# A helical minibinder at the ATP synthase epsilon subunit

A proline, its side chain closed into a ring, sits in a turn between two strands of the epsilon subunit of ATP synthase F1 from the canis group. The site around it takes in strands, loops and a helix, and mixes hydrophobic with charged side chains. The binder is a 74-residue miniprotein.

Target sequence: MKYLSVEFITPDAFLEVTNVLSITSYTVDGEFVILPGHEKYIIELRSGIIKLKVDTGLSLFYILNPILKVDLYNCKILANQFINACDVNAVILKKYKQDIEKILHCISDKALLKMAQMQLNFINQIVS

Starting binder: QEEEEKDEKKKKRERKRREENFDKYEKVLLEFKEDFEESLEKKGDKGKDILDKDLEKYFEKFMEYLTEQRRPKQ

A model of the two together, with the target as the first chain:
């Protein structure tokens, strides 16, 4: 059985997931599925859910502004933030939201303000 | 006294890890940009005009975000 190795890379964190059988992700054009041996490709994904099928089950991640690169058996996902769905905790998400709200008052650059708003919207979409 | 010293060492290690992760992220970001540009050259000018413009803005936004995150807090 052939597997993918998937790395999540953000400014604040790094995570590697091995033994991945498939990746289901989403672009503006629809669903994008990656299997082991996929030719070299780089693509911008929509913020939201990415699904990793592993031997032990299905692993779900919420990702913000991701770019994915695959080369045969290696996949790297560069993003502003990722959250493992099994780690979703109302206290943690509330802290993230509060931290972003605090810096919104200090940001004068329109581009940085837009990115902070995108992060806030991302967290609001995860909150149940 | 000893608990305060432990807290300072913990904060220093955490700051170092964050800086190392920023450096790793920046290197990967530049690698993605280079690979993306290579991919567009193979696809021709039509692909370059559309995707390069949007993705270049995306990389610029990320670099600005990294710079802001590295600024000392006031």
């Amino acid at each position: 059985m052939k597997y993918l190795s998937v790395e999540f890379i953000t400014p604040d964190a790094f995570l590697e997931v091995t033994n991945v059988l498939s990746i289901t992700s989403y672009t503006v054009d629809g669903e994008f599925v990656i299997l082991p041996g996929h030719e070299k490709y780089i693509i911008e994904l929509r913020s939201g859910i990415i699904k990793l099928k592993v031997d032990t089950g299905l692993s779900l991640f919420y990702i913000l502004n991701p770019i994915l690169k695959v080369d045969l058996y290696n996949c790297k996902i560069l993003a502003n933030q990722f959250i493992n769905a099994c780690d979703v905790n109302a206290v943690i998400l509330k802290k993230y939201k509060q931290d972003i709200e605090k810096i919104l008052h200090c940001i004068s650059d329109k581009a940085l303000l837009k990115m902070a708003q995108m992060q806030l919207n991302f967290i609001n979409q995860i909150v149940s | 006294q000893e608990e305060e010293e432990k807290d300072e060492k913990k904060k220093k290690r955490e700051r170092k890890r964050r800086e190392e992760n920023f450096d790793k992220y920046e290197k990967v970001l530049l690698e993605f940009k280079e690979d993306f540009e290579e991919s567009l050259e193979k696809k021709g000018d039509k692909g370059k005009d559309i995707l390069d413009k949007d993705l270049e803005k995306y990389f610029e936004k990320f670099m600005e975000y990294l710079t802001e995150q590295r600024r000392p807090k006031q």

All structures and effects on binding here are a prediction model's estimates, not measurements. Each mutant is made from the running best and compared with it. Mutations are always in the binder.

## 1. E68→D

E68 lies in the binder's second helix, with no assignable partners because the starting design has no reliable placement on the target. After E68→D, the binder likely binds as before. Aspartate shortens the side chain and keeps its charge, and the placement remains uncertain. The starting design stays the running best.

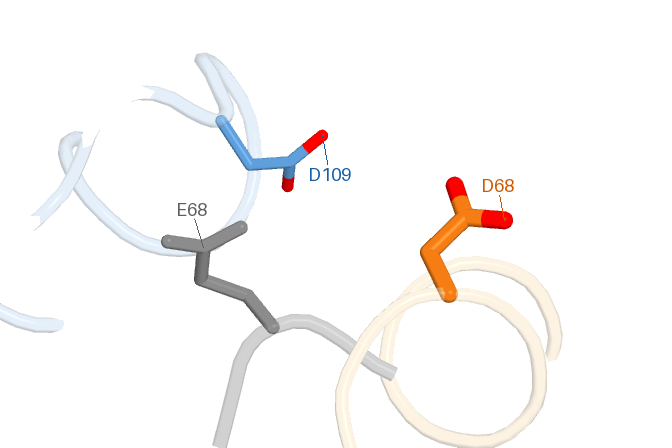
E68→D near target D109, with the old binder overlaid on the new pose; the old side chain is gray, the new one orange and target residues blue. The close-ups each come from a single predicted structure, whose polar contacts are dashed; only those that persist from model to model count as bonds in the text.

## 2. L55→I

L55, also in the second helix, likewise has no defined contacts. With L55→I, the predicted association with the target seems to hold at its earlier level. Moving a branch within a hydrophobic side chain leaves the binding mode unresolved, and the mutation is dropped.

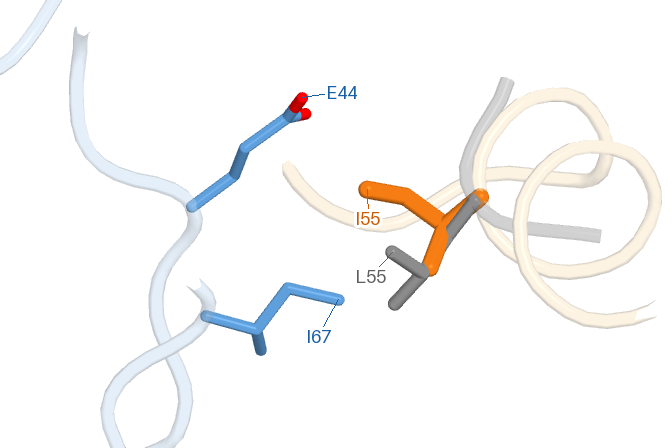
L55→I with target E44 and I67.

## 3. F62→K

F62 is an aromatic residue of the second helix, again without known partners. The binder bearing F62→K far outperforms the running best in predicted binding. A well-defined complex appears, in which K62 donates a hydrogen bond to target N80. A flexible chain tipped with an amine probably suits this polar spot better than a rigid ring. This mutant becomes the running best.

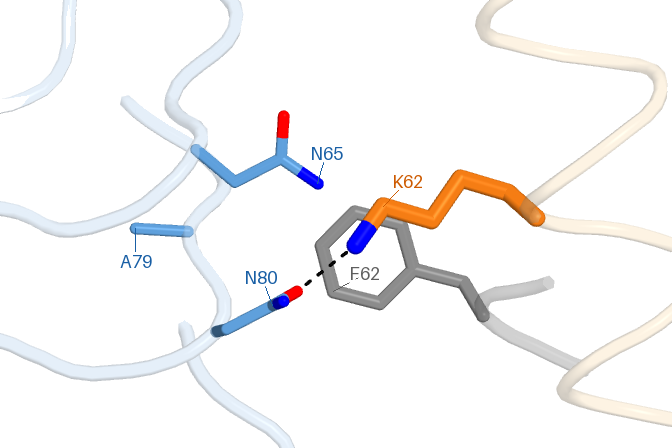
F62→K with target N65, A79 and N80.

## 4. F59→L

F59, in the second helix, rests against target I67. Carrying F59→L, the binder is predicted to be impaired in binding. Leucine still reaches I67, but may cover it less fully than the ring does. Elsewhere, binder E31 gains a salt bridge to target K76, and binder K62 gains contact with target I67 and a hydrogen bond to the backbone of target N65. These additions evidently do not compensate, and F59 is retained.

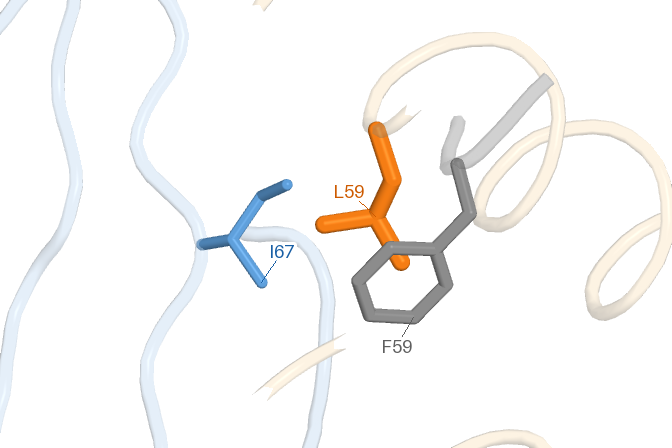
F59→L with target I67.

## 5. N21→Q + Y58→L

N21, in the first helix, hydrogen-bonds to the backbone of target T10 and P11, the proline of the turn, and touches D12 and A13. Y58, in the second, lies against target E44, N65, P66 and I67 and hydrogen-bonds to the N65 backbone. If N21→Q + Y58→L is introduced, binding is expected to improve.

Q21 bonds to the backbone of target T10 and A13 and still touches D12 and A13, while L58 keeps only E44 and I67. The binder's E31 and K62 gain the same contacts as in mutant 4. The longer amide may fit the turn better, or the smaller leucine may free the N65 backbone for K62, but their contributions cannot be separated. Both are carried forward.

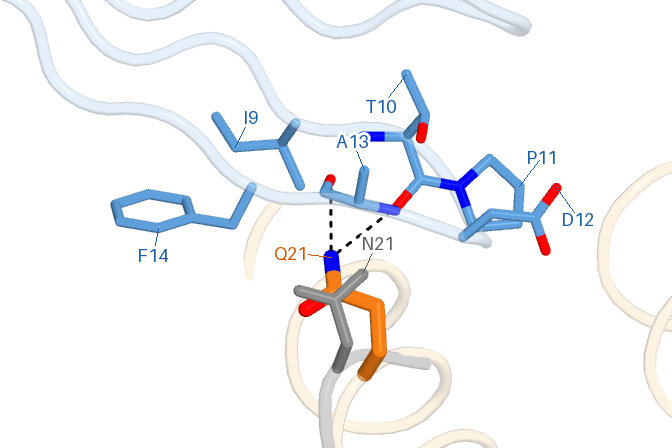
N21→Q with target residues I9 through F14.

## 6. L29→F + L58→Q

L29, in the first helix, touches target L78, and L58 meets target E44 and I67. Computed binding for L29→F + L58→Q is far weaker, and the binder no longer has a dependable position. Phenylalanine may crowd L78, or glutamine may be too polar for I67. Either could be responsible, and both leucines stay.

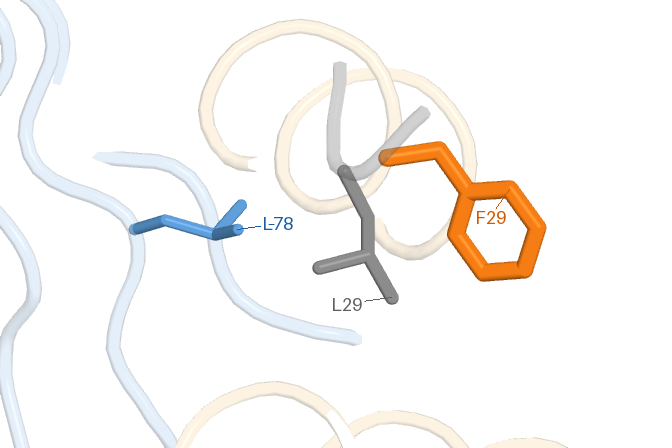
L29→F with target L78, the mutant overlaid on the earlier pose.

## 7. D54→R

D54, in the second helix, has no persistent partner on the target. After D54→R, the binder likely binds much more loosely, and its placement becomes uncertain. No lost contact explains this. A long, positive side chain might disturb the binder's own helices or be repelled by target K69, but that is conjecture. D54 is kept.

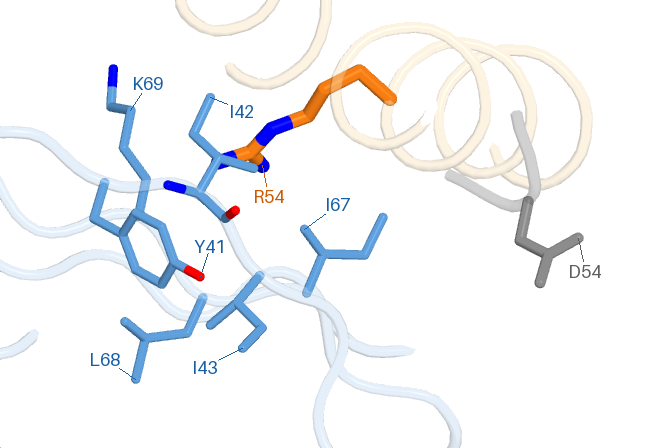
D54→R with target residues including I42, I67 and K69, the mutant overlaid on the earlier pose.

## 8. Y65→Q

The binder's Y65, in the second helix, contacts target P11, N80 and M115. With Y65→Q, the modelled association seems to deteriorate sharply, leaving no settled complex. Glutamine can form hydrogen bonds, but it lacks the broad, flat face that probably lets tyrosine lie against proline and methionine. The tyrosine stays.

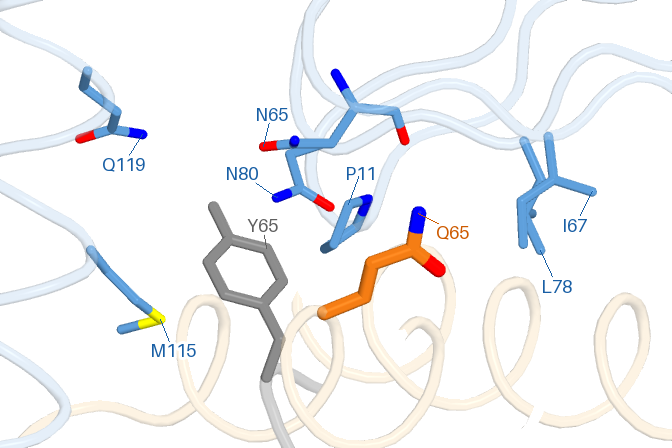
Y65→Q with target residues including P11, N80 and M115, the mutant overlaid on the earlier pose.

## 9. E31→Q

E31, in the first helix, forms a salt bridge with target K76. The binder bearing E31→Q performs like the running best in the predictions. The neutral Q31 finds no lasting partner, so the bridge appears to contribute little, as is common for ion pairs that compete with water. The mutation is not adopted.

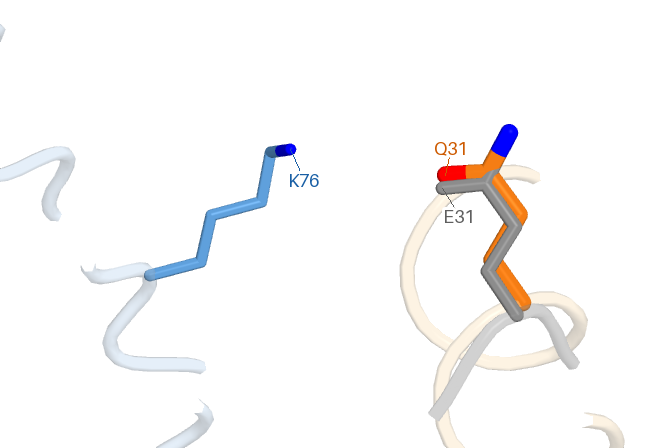
E31→Q with target K76.

## 10. E68→A

E68 now lies against target A111 and M115, with its negative charge close to that of target D109. Carrying E68→A, the binder is improved in predicted binding, and it becomes the running best.

A68 touches target L112, and the interface shifts. Binder F32 gains target I42, binder E64 gains A111, and binder K61 approaches the similarly charged K114, while Y65 leaves P11 and N80. Alanine probably relieves the repulsion and offers a small nonpolar surface to the target's helix. The aspartate of mutant 1 kept the charge, though it was tried before the binder had a defined placement.

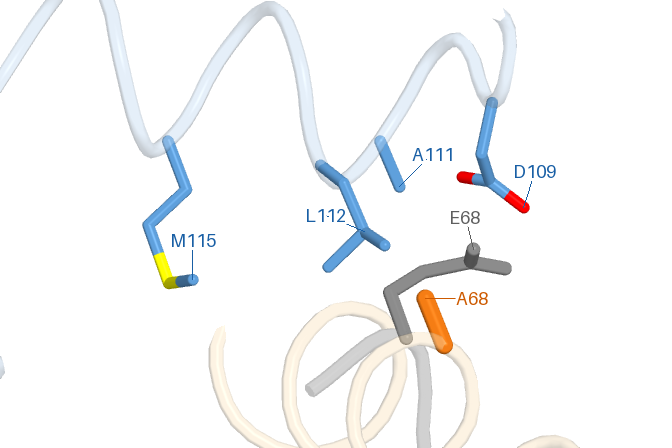
E68→A with target D109, A111, L112 and M115.

## 11. L51→R + Y65→Q

L51, in the second helix, only grazes target V28 and D29, while Y65 now lies against target A111, M115 and M118. If L51→R + Y65→Q is introduced, binding is expected to weaken greatly. The prediction yields no trustworthy arrangement of the two chains. Y65→Q did as much alone in mutant 8, so the arginine's part is unknown. Neither mutation is kept.

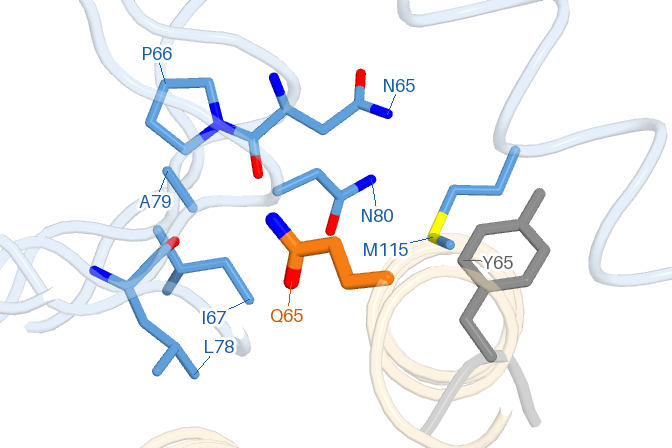
Y65→Q with target residues including N65, N80 and M115, the mutant overlaid on the earlier pose.

## 12. S39→M + L51→R

S39, in the first helix, makes no regular contact with the target, and L51 brushes the target loop at V28 and D29. For S39→M + L51→R, the computed binding is much weaker, with no reliable placement. Such slight contacts do not account for the loss. Both mutants containing R51 fare badly, but each carries another mutation, so the cause stays open. The running best is unchanged.

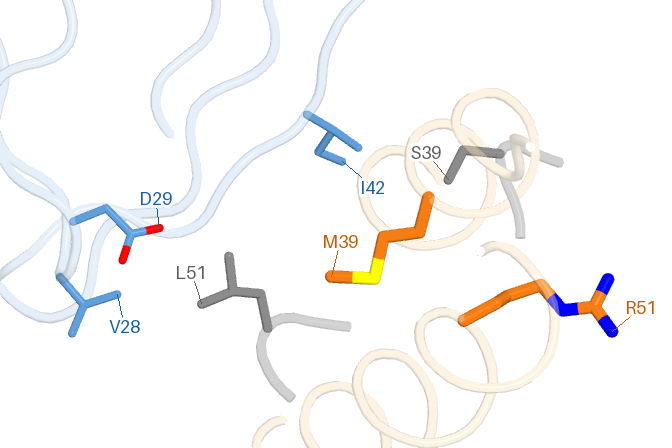
S39→M + L51→R with target V28, D29 and I42, the mutant overlaid on the earlier pose.

## 13. K61→E

K61, in the second helix, holds its positive charge near target K114. After K61→E, the binder likely binds about as well as before. E61 turns the apparent repulsion into a salt bridge with K114, but flexible side chains screened by water may feel either interaction only weakly. K61 remains.

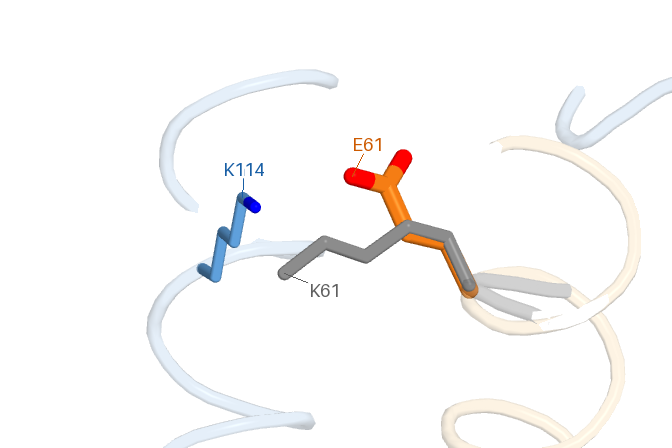
K61→E with target K114.

## 14. F22→K

F22, in the first helix, rests on target P11. With F22→K, the modelled association seems to hold. K22 still touches P11 and adds a salt bridge to target D12, while binder Q69 loses its contact with P11. The lysine's hydrocarbon stem may partly stand in for the ring, with gains and losses roughly cancelling. F22 is retained.

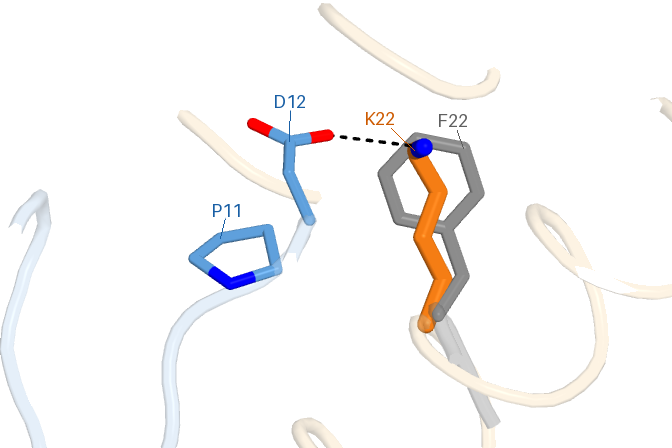
F22→K with target P11 and D12.

## 15. Y65→Q

In the running best, Y65 covers A111, M115 and M118 on the target's helix. The binder bearing Y65→Q alone falls far below the running best in predicted binding and loses its defined position. The mutation is thus damaging both before and after E68→A. Target M115 is a partner in both settings, suggesting that a large ring against this methionine matters. Y65 is kept.

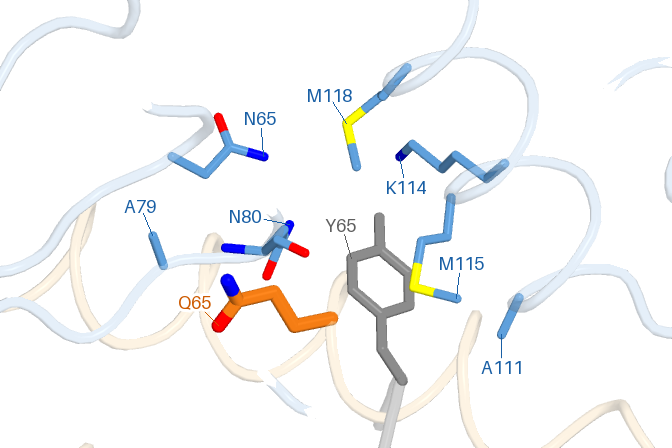
Y65→Q with target residues including A111, M115 and M118, the mutant overlaid on the earlier pose.

## 16. F32→I

F32, in the first helix, spreads across target I42, I67, K69, K76 and L78. Carrying F32→I, the binder is essentially unchanged in predicted binding. I32 keeps only I42 and K69, but binder L55 gains contact with I42, so neighbouring hydrophobic side chains may share the work. The mutation is not adopted.

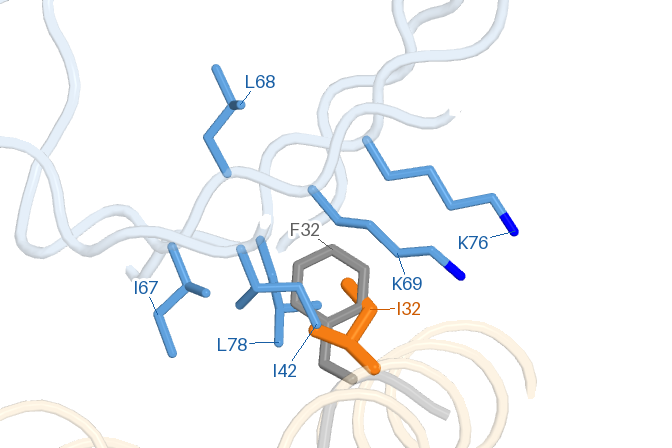
F32→I with target I42, I67, L68, K69, K76 and L78.

## The best design and what the target favors

The best design overall is mutant 10, which carries N21→Q + Y58→L + F62→K + E68→A. It has a well-defined modelled interface and is predicted to bind far better than the starting design.

Final binder: QEEEEKDEKKKKRERKRREEQFDKYEKVLLEFKEDFEESLEKKGDKGKDILDKDLEKLFEKKMEYLTAQRRPKQ

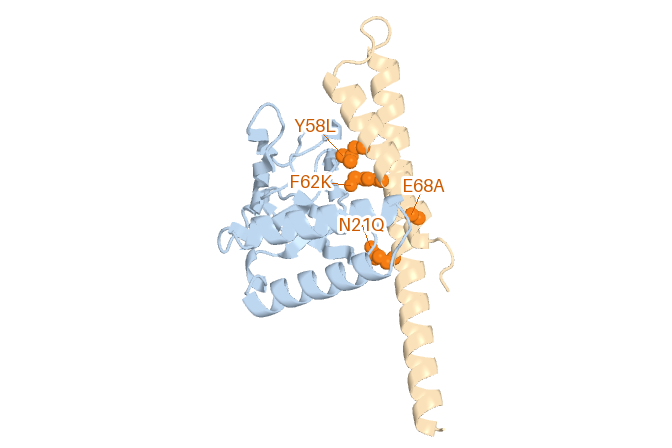
The whole final complex, with the target pale blue, the binder pale orange and the side chains that differ from the start as orange spheres.

The predictions favor hydrophobic cover for the target's strands. Binder F32, L55, L58 and F59 surround target I67, while binder Y25, V28 and L29 meet target L78. Position 59 does better with phenylalanine than leucine, whereas position 32 tolerates isoleucine. Against the target's helix, the favored residues are tyrosine at binder position 65, over M115, and a small, uncharged alanine at 68, beside L112 and near D109.

The polar contact with the clearest support comes from lysine at binder position 62, which reaches target N80 and the N65 backbone. Glutamine at 21 bonds to the backbone around the target's proline turn, though its benefit is seen only together with leucine at 58. Salt bridges from binder positions 22, 31 and 61 make little predicted difference.

The predictions argue against phenylalanine at binder position 62, glutamine at 65, an acid at 68 and arginine at 54, even though D54 has no steady target contact. The combinations L29→F + L58→Q and S39→M + L51→R are also disfavored, with the responsible mutation unresolved in each.